# A minibinder for a carboxymuconolactone decarboxylase-like protein

The target, a carboxymuconolactone decarboxylase-like domain-containing protein from Actinomycetota: MPRIKAVTTGEAGPLLRTIYWFARRRFGAVPEPVAVSAHHRGLMMASARHELAVQKASKVLPASVRELAVYRVAQSLGCSWCVDFGTMLQRLDGLDIDRLKEIDNYAESDAYSAHERLAIAYADAMTSNPVSVTDEQVAELKDVFGEKGVIELSYQIGLENMRARVNSALGIVDQGFTSGDACRIPTP

The starting design, an 87-residue minibinder: DKPFSKEELAALLELALDILEENEPEMTPEQAERAEEMLKALMAALIAVEEFGADTGGASRLMRELLRFLYSIFGDDERLREFFRNQ

Predicted structure:
């Protein structure tokens, strides 16, 4: 159970109920971070608009590169909700989710391309405390992905750091999106 | 056509959502996609009313379009019949 109870469909006004309807159609269930954050309508709406805008703008990187980096942040910070939701998104994008078992060994595993390894290493460097990104690392990312690609990758990793920290702090955990069990759970 | 009040728009949105949720399995993929597009446009207009002080004219037009669309599919629904009888 989250530390802050989700806003239920019965408690939702019609605008929030509309958002829940879209979420159910797209994902099969209402993401618990949305329903928990709905107690603060202004931030929930700002976050929703920001997520859609970032998704629309993030068209430079291959999906595998972007989604592996995001997944690595989620795993590193212990956000089980993020791991669950992110795995579902990778599967919907046609990515091989079985290889995620090897991600701790990404530097040596043949399951990952050279470009994917760079992205995962960057996620680790950005997520470390203190941040351990080097000039050489950014230069190599720029050579491979260009300036837009480095900005997109950096932004996606930073955004996942925010999501994972907020979700974890609020006790939001695995919701069953990858298994499909989320579709059987009543709206929050 | 007269613009709906904010209160009327809220009630009509509840009606549209009730109809969509009850009947979605009976819609073709094309009908469901169309309803989704109309609901997205309506949502944006309702946000403009609530957050940016827009008048309700745009949202009212989009609400009528959505209800007409639903009525074209679910013409036997008494709630929709009553709405259009009173227009």
């Amino acid at each position: 159970m989250p530390r802050i109870k989700a806003v239920t469909t019965g408690e939702a006004g019609p605008l929030l109920r509309t958002i829940y309807w879209f979420a159910r159609r797209r994902f099969g269930a209402v993401p618990e971070p949305v329903a928990v954050s709905a107690h603060h309508r202004g931030l929930m709406m700002a976050s929703a608009r920001h997520e859609l805008a970032v998704q629309k703008a993030s068209k430079v990187l291959p999906a595998s590169v972007r989604e592996l980096a995001v997944y690595r942040v989620a795993q590193s910070l212990g956000c089980s909700w993020c791991v669950d939701f992110g795995t579902m998104l990778q599967r919907l994008d046609g990515l091989d989710i079985d290889r995620l078992k090897e991600i701790d060994n990404y530097a040596e595993s043949d399951a990952y391309s050279a470009h994917e390894r760079l992205a995962i290493a960057y996620a680790d460097a950005m997520t470390s405390n203190p941040v351990s990104v080097t000039d050489e690392q950014v230069a190599e990312l720029k050579d491979v992905f260009g300036e837009k690609g480095v900005i997109e990758l950096s932004y996606q990793i930073g955004l996942e750091n925010m999501r994972a920290r907020v979700n974890s702090a609020l006790g939001i955990v695995d919701q069953g999106f990858t298994s499909g069990d989320a579709c059987r759970i009543p709206t929050p | 056509d007269k613009p709906f009040s904010k209160e009327e728009l809220a009630a009509l949105l509840e009606l549209a959502l009730d109809i969509l949720e009850e009947n979605e399995p009976e819609m073709t993929p094309e009908q469901a996609e169309r309803a989704e597009e109309m609901l997205k446009a309506l949502m944006a207009a309702l946000i403009a009313v609530e957050e940016f002080g827009a008048d309700t004219g745009g949202a009212s037009r989009l609400m009528r379009e959505l209800l007409r669309f639903l009525y074209s599919i679910f013409g036997d629904d008494e709630r929709l019949r009553e709405f259009f009888r009173n227009q």

The site is helical. The target's P14, L15, T18, I19, W21, F22 and M45 form a largely nonpolar surface, bordered by its R17, R25 and R49. The binder approaches with helices 1 and 2, and each mutant is made from the running best and compared with it. All structures and outcomes here come from computation, not from experiment.

## Around the target's W21 and F22

The E36L+L39Y change greatly decreases the binder's predicted affinity. In the starting design, binder E36 lies against the target's W21 and F22 and forms a salt bridge with R25, while binder L39 meets target T18, W21 and F22. The mutant cannot be placed reliably, so lost charge and crowding by tyrosine are only possible causes.

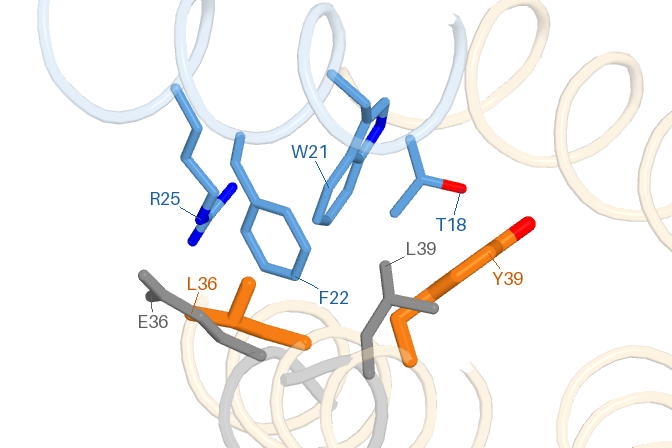
E36L+L39Y near target T18, W21, F22 and R25, with old side chains gray, new ones orange and target residues blue. Dashes in these pictures mark polar contacts in a single prediction; some don't hold up in repeat predictions, and the text doesn't count them.

Following E14L+L39F, the modelled complex is less stable. Binder E14 had touched the target's P14 and paired with R17, a pairing leucine cannot make. Again the binding mode is uncertain, and an aromatic ring at binder position 39 may be too bulky.

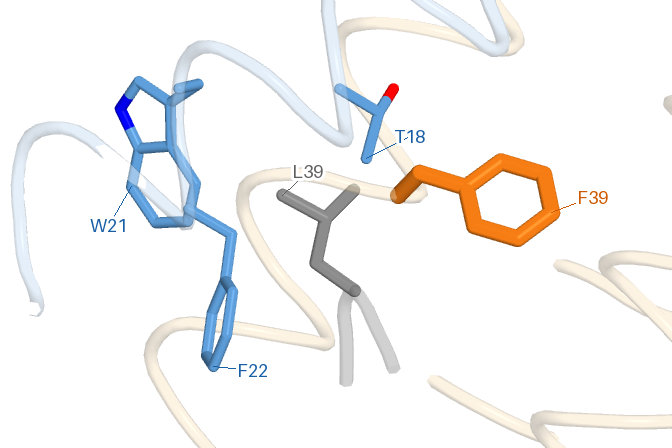
L39F beside target T18, W21 and F22.

Judged against the running best, A32W+E36L confers essentially no change in predicted binding. Binder L36 keeps the target's W21 but gives up F22 and the R25 salt bridge. Where binder A32 only grazed R25, tryptophan lies against both W21 and R25, which may compensate.

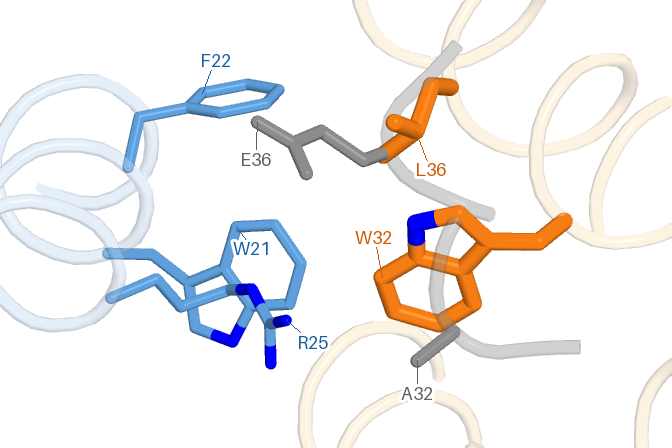
A32W+E36L beside target W21, F22 and R25.

Predicted binding worsens with E36L+K40L. Binder K40 had rested against the target's F22, presumably through its hydrocarbon stem. No dependable arrangement emerges, but making both positions nonpolar is evidently not enough to help.

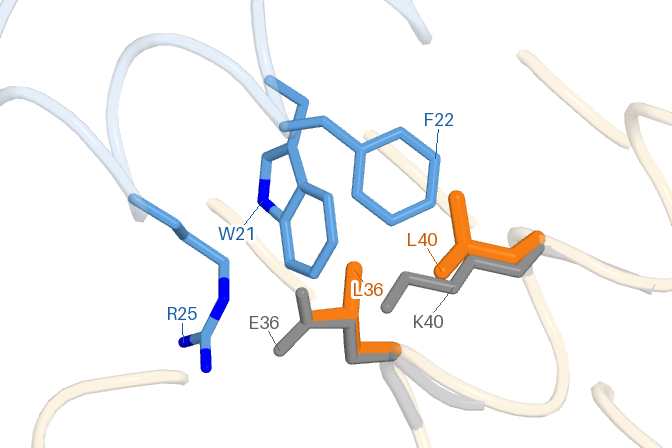
E36L+K40L laid onto the earlier pose, with target W21, F22 and R25.

## The target's P14, L15 and R17

The L46A+E50F mutant is roughly at parity in predicted affinity. Binder L46 had touched the target's L15, and E50 had brushed it. The binder now docks differently, with A46 lacking a steady partner and F50 making a backbone hydrogen bond to target K56, so this says little about the original site.

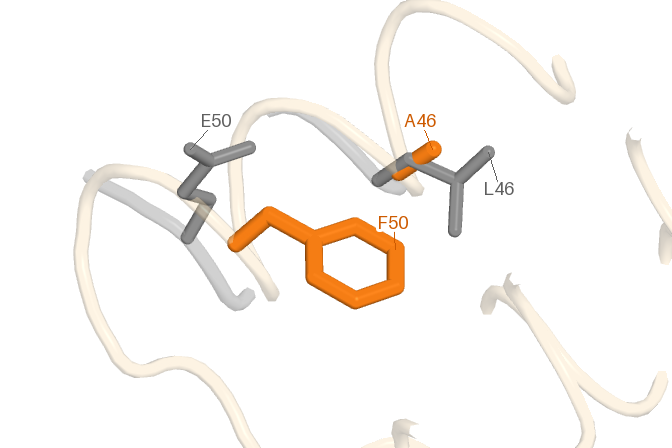
L46A+E50F with the old binder laid onto the new pose, where no target residue is close enough to draw.

The A10I+E14M change leaves predicted affinity about the same. This binder also relocates: its I10 loses alanine's faint contact with the target's P14, and its M14 exchanges P14 and the R17 salt bridge for glancing contacts with R49 and L52.

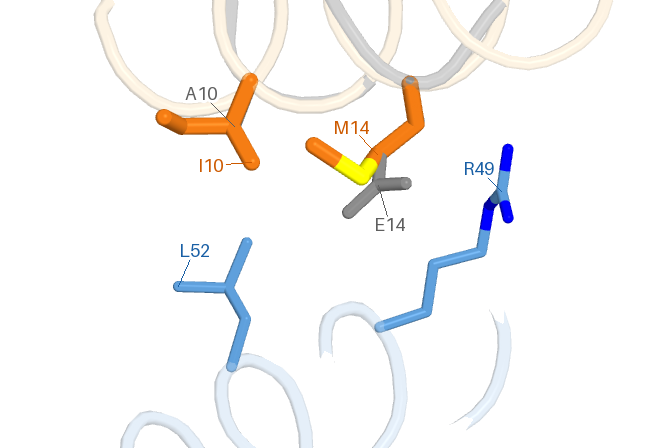
A10I+E14M near target R49 and L52, with the old binder laid onto the new pose.

Following E21M+L39V, the modelled complex is far less stable, and its geometry is uncertain. Methionine removes the charge with which binder E21, lying against the target's W21, paired with R17. Valine is shorter than leucine and may underfill the space among target T18, W21 and F22.

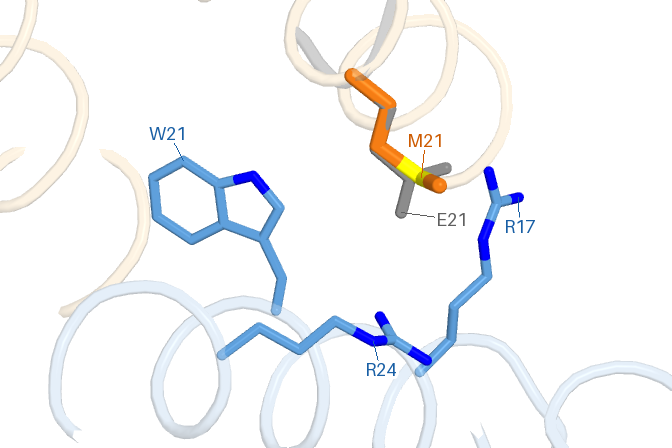
E21M laid onto the earlier pose, with target R17, W21 and R24.

Against the running best, A10R+E14K confers greatly improved predicted binding, and both mutations are carried forward. The contacts do not explain it. Binder R10 skims the target's P14 just as alanine did, and K14 replaces a salt bridge with a positive charge near target R17. Binder E24 gains contact with W21, while M43 loses I19. Lysine might ease repulsion among the acidic residues of helix 1, but neither mutation can be credited alone.

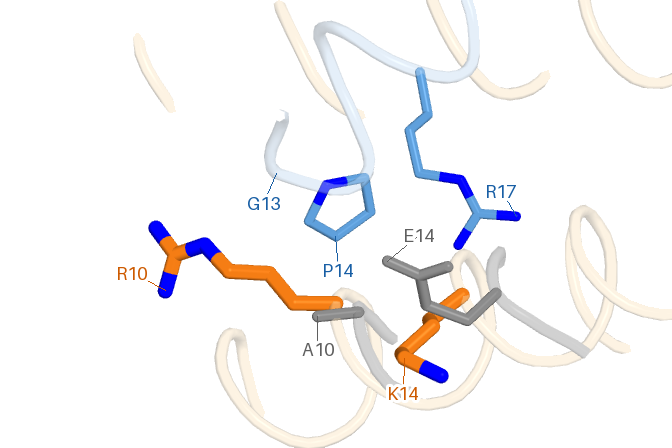
A10R+E14K beside target G13, P14 and R17.

Predicted binding worsens sharply with L17A+E33D. Binder L17 had spanned the target's P14, R17 and T18, whereas alanine reaches only R17. Binder D33, unlike the glutamate it replaces, forms a salt bridge with target R25, but E24 loses its own. The missing leucine bulk is a likely cost.

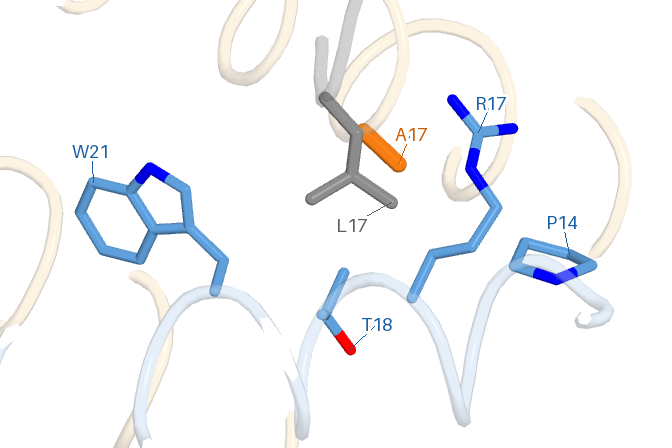
L17A beside target P14, R17, T18 and W21.

## The edge at the target's R25

The E24T+E36M mutant shows a large loss of predicted affinity. Binder T24 keeps a hydrogen bond to the target's W21, though not the packing against it, and M36 still touches W21, F22 and R25. Neither can make the glutamates' salt bridges to R25, suggesting that charge matters here as well as fit. The binder's E51 also parts from target R49.

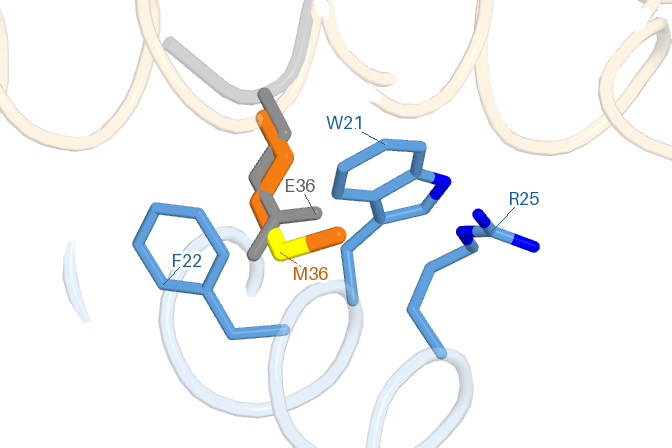
E36M beside target W21, F22 and R25.

The A32G+E36M change decreases predicted affinity. Binder position 32 remains peripheral, while M36 keeps the target's W21 and F22 but loses R25. Binder E33 picks up a salt bridge to that arginine, apparently not enough to compensate, and glycine may also loosen the helix.

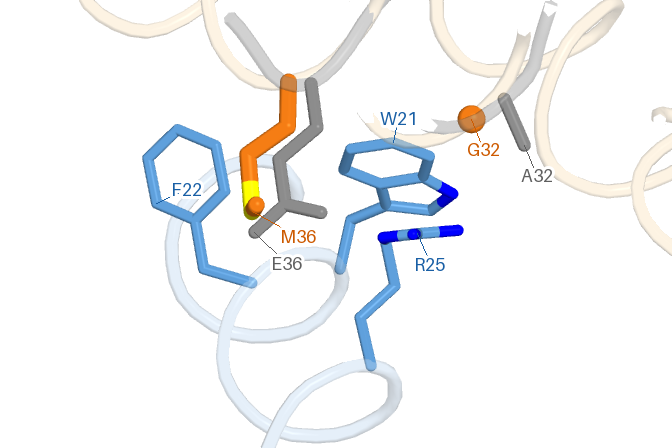
A32G+E36M beside target W21, F22 and R25.

## Helix 1 and the arginine rim

Following R10M+E21K, the modelled complex is less stable. Binder M10 gains contact with the target's L15, where arginine only skimmed P14. Binder K21, however, has no steady partner, and losing the glutamate's salt bridge to target R17 plausibly outweighs that gain.

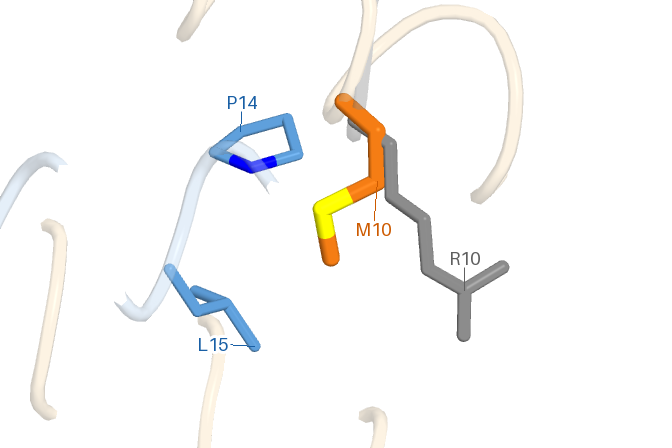
R10M beside target P14 and L15.

Compared with the running best, K14F+E21Q confers diminished predicted binding. The binder shifts: its F14 leaves the neighborhood of target R17 for M45, R49 and L52, and its Q21 meets R41 and M45. Neutral glutamine cannot form the R17 salt bridge, which may help hold the original orientation.

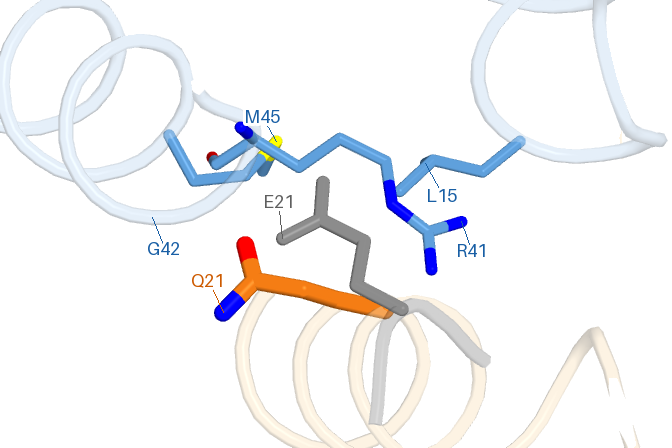
E21Q near target L15, R41, G42 and M45, with the old binder laid onto the new pose.

Predicted binding worsens greatly with E24R+E51K. The binder's new arginine gives up the target's W21 and R25 and only brushes target R24, while binder K51 loses the salt bridge to R49. Both mutations put positive charge where a glutamate faced an arginine, so repulsion is a reasonable explanation.

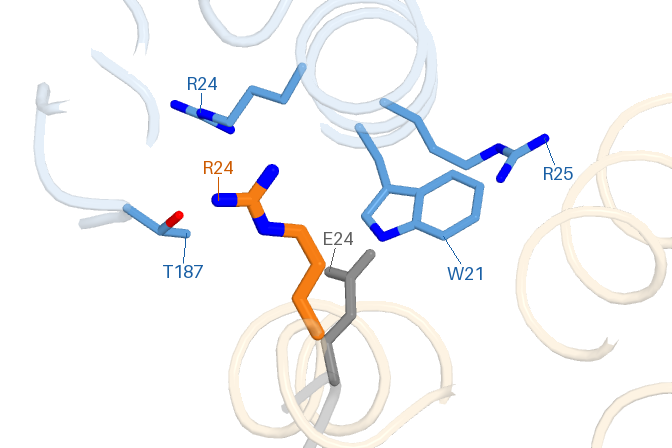
E24R near target W21, R24, R25 and T187.

The E21W+L46R mutant suffers a large loss of predicted affinity and docks differently. The binder's tryptophan trades the salt bridge with target R17 for packing and a backbone hydrogen bond with R41. Binder R46 finds no steady partner, and its charge probably suits the target's L15 less well than leucine did.

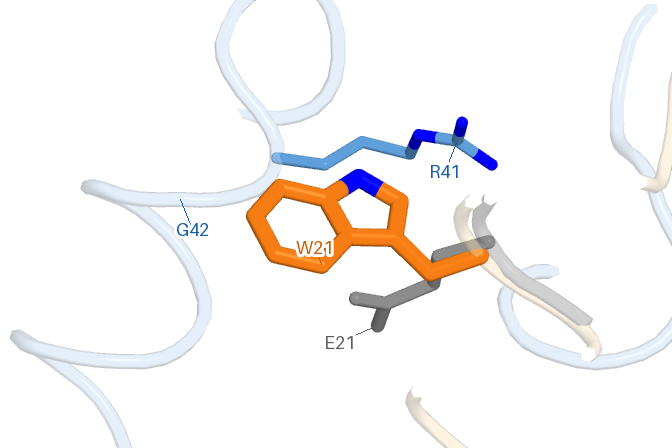
E21W near target R41 and G42, with the old binder laid onto the new pose.

The L20A+E21L change greatly decreases predicted affinity. It trims binder L20, which lay against the target's W21, and removes the charge that paired with R17. With no reliable placement, the two effects cannot be separated, though every mutant replacing E21 has fared worse.

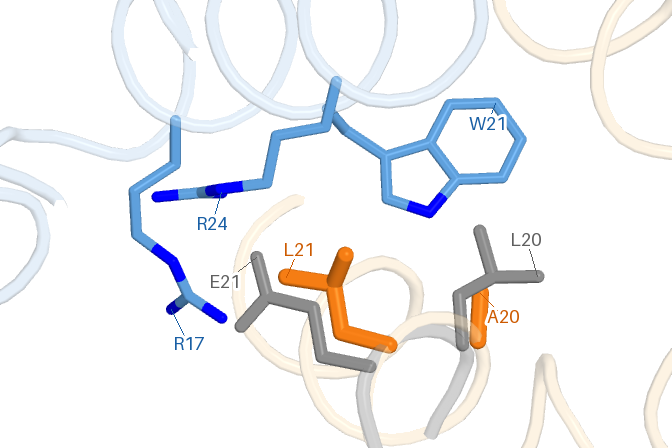
L20A+E21L laid onto the earlier pose, with target R17, W21 and R24.

## The surface around the target's T18

Following K14D+L17A, the modelled complex is much less stable. Binder D14 looks a better match than lysine, touching the target's P14 and forming a salt bridge with R17. Yet binder A17 again loses P14 and T18, and M43 loses F22. Both L17A mutants fall steeply, which points to the leucine, although reversing the charge at position 14 may contribute.

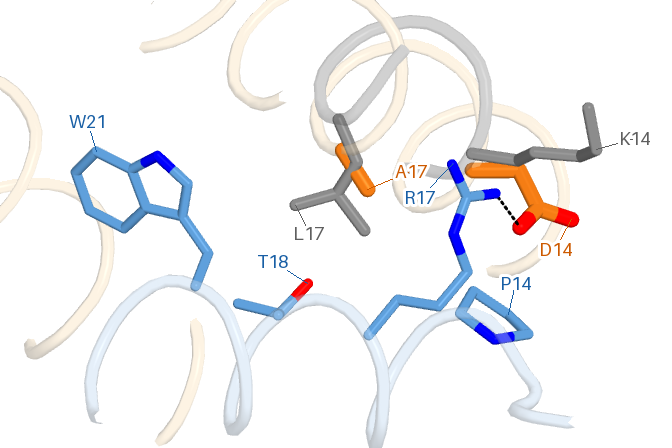
K14D+L17A beside target P14, R17, T18 and W21.

Judged against the running best, R10A+M43F confers improved predicted binding, and both mutations are kept. Binder position 10 returns to alanine, still just grazing the target's P14. Binder F43 retains methionine's contacts with target L15, T18 and F22 and adds I19 and M45. The broad ring plausibly fills this nonpolar patch better, though it is not tested alone.

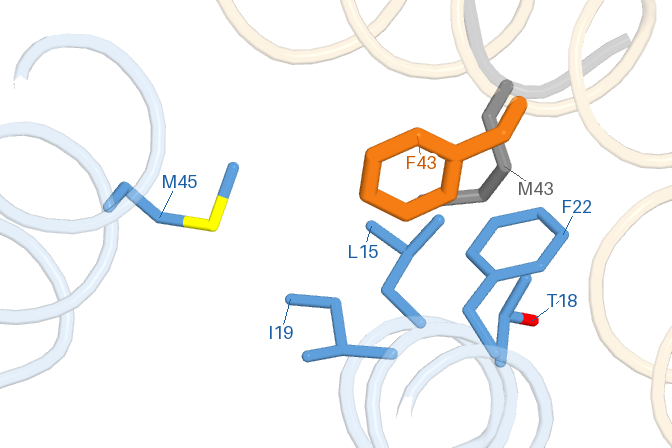
M43F among target L15, T18, I19, F22 and M45.

## The whole interface

The best design overall is this R10A+M43F mutant: DKPFSKEELAALLKLALDILEENEPEMTPEQAERAEEMLKALFAALIAVEEFGADTGGASRLMRELLRFLYSIFGDDERLREFFRNQ

It differs from the start only by E14K+M43F, so R10 is not needed for its large predicted gain. Its interface is modelled with confidence.

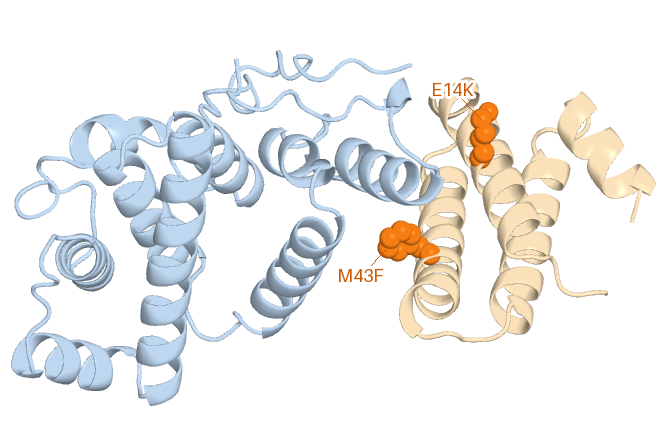
The final complex, with the target pale blue, the binder pale orange and side chains that differ from the start as orange spheres.

The predictions favor a nonpolar center with acidic edges. On the binder, they favor leucine at 17 across the target's P14, R17, T18 and W21, leucine at 39 against T18, W21 and F22, and phenylalanine at 43 reaching from L15 to M45. Binder L13, L20, L46, I47 and the stem of K40 complete that surface.

At the edges, the favored designs keep binder D18 and E21 for the target's R17, E24 and E36 for R25, and E51 for R49. Binder position 14 is the exception: both improved designs carry lysine there, for reasons the contacts leave open.

Since mutations came in pairs, these preferences are inferences. The predictions argue against shrinking binder L17 or L20, resizing L39, and neutralizing or reversing the glutamates at 21, 24 and 51. Replacing E36 breaks even only alongside tryptophan at 32, and a new salt bridge is no assurance of a gain when central packing is lost.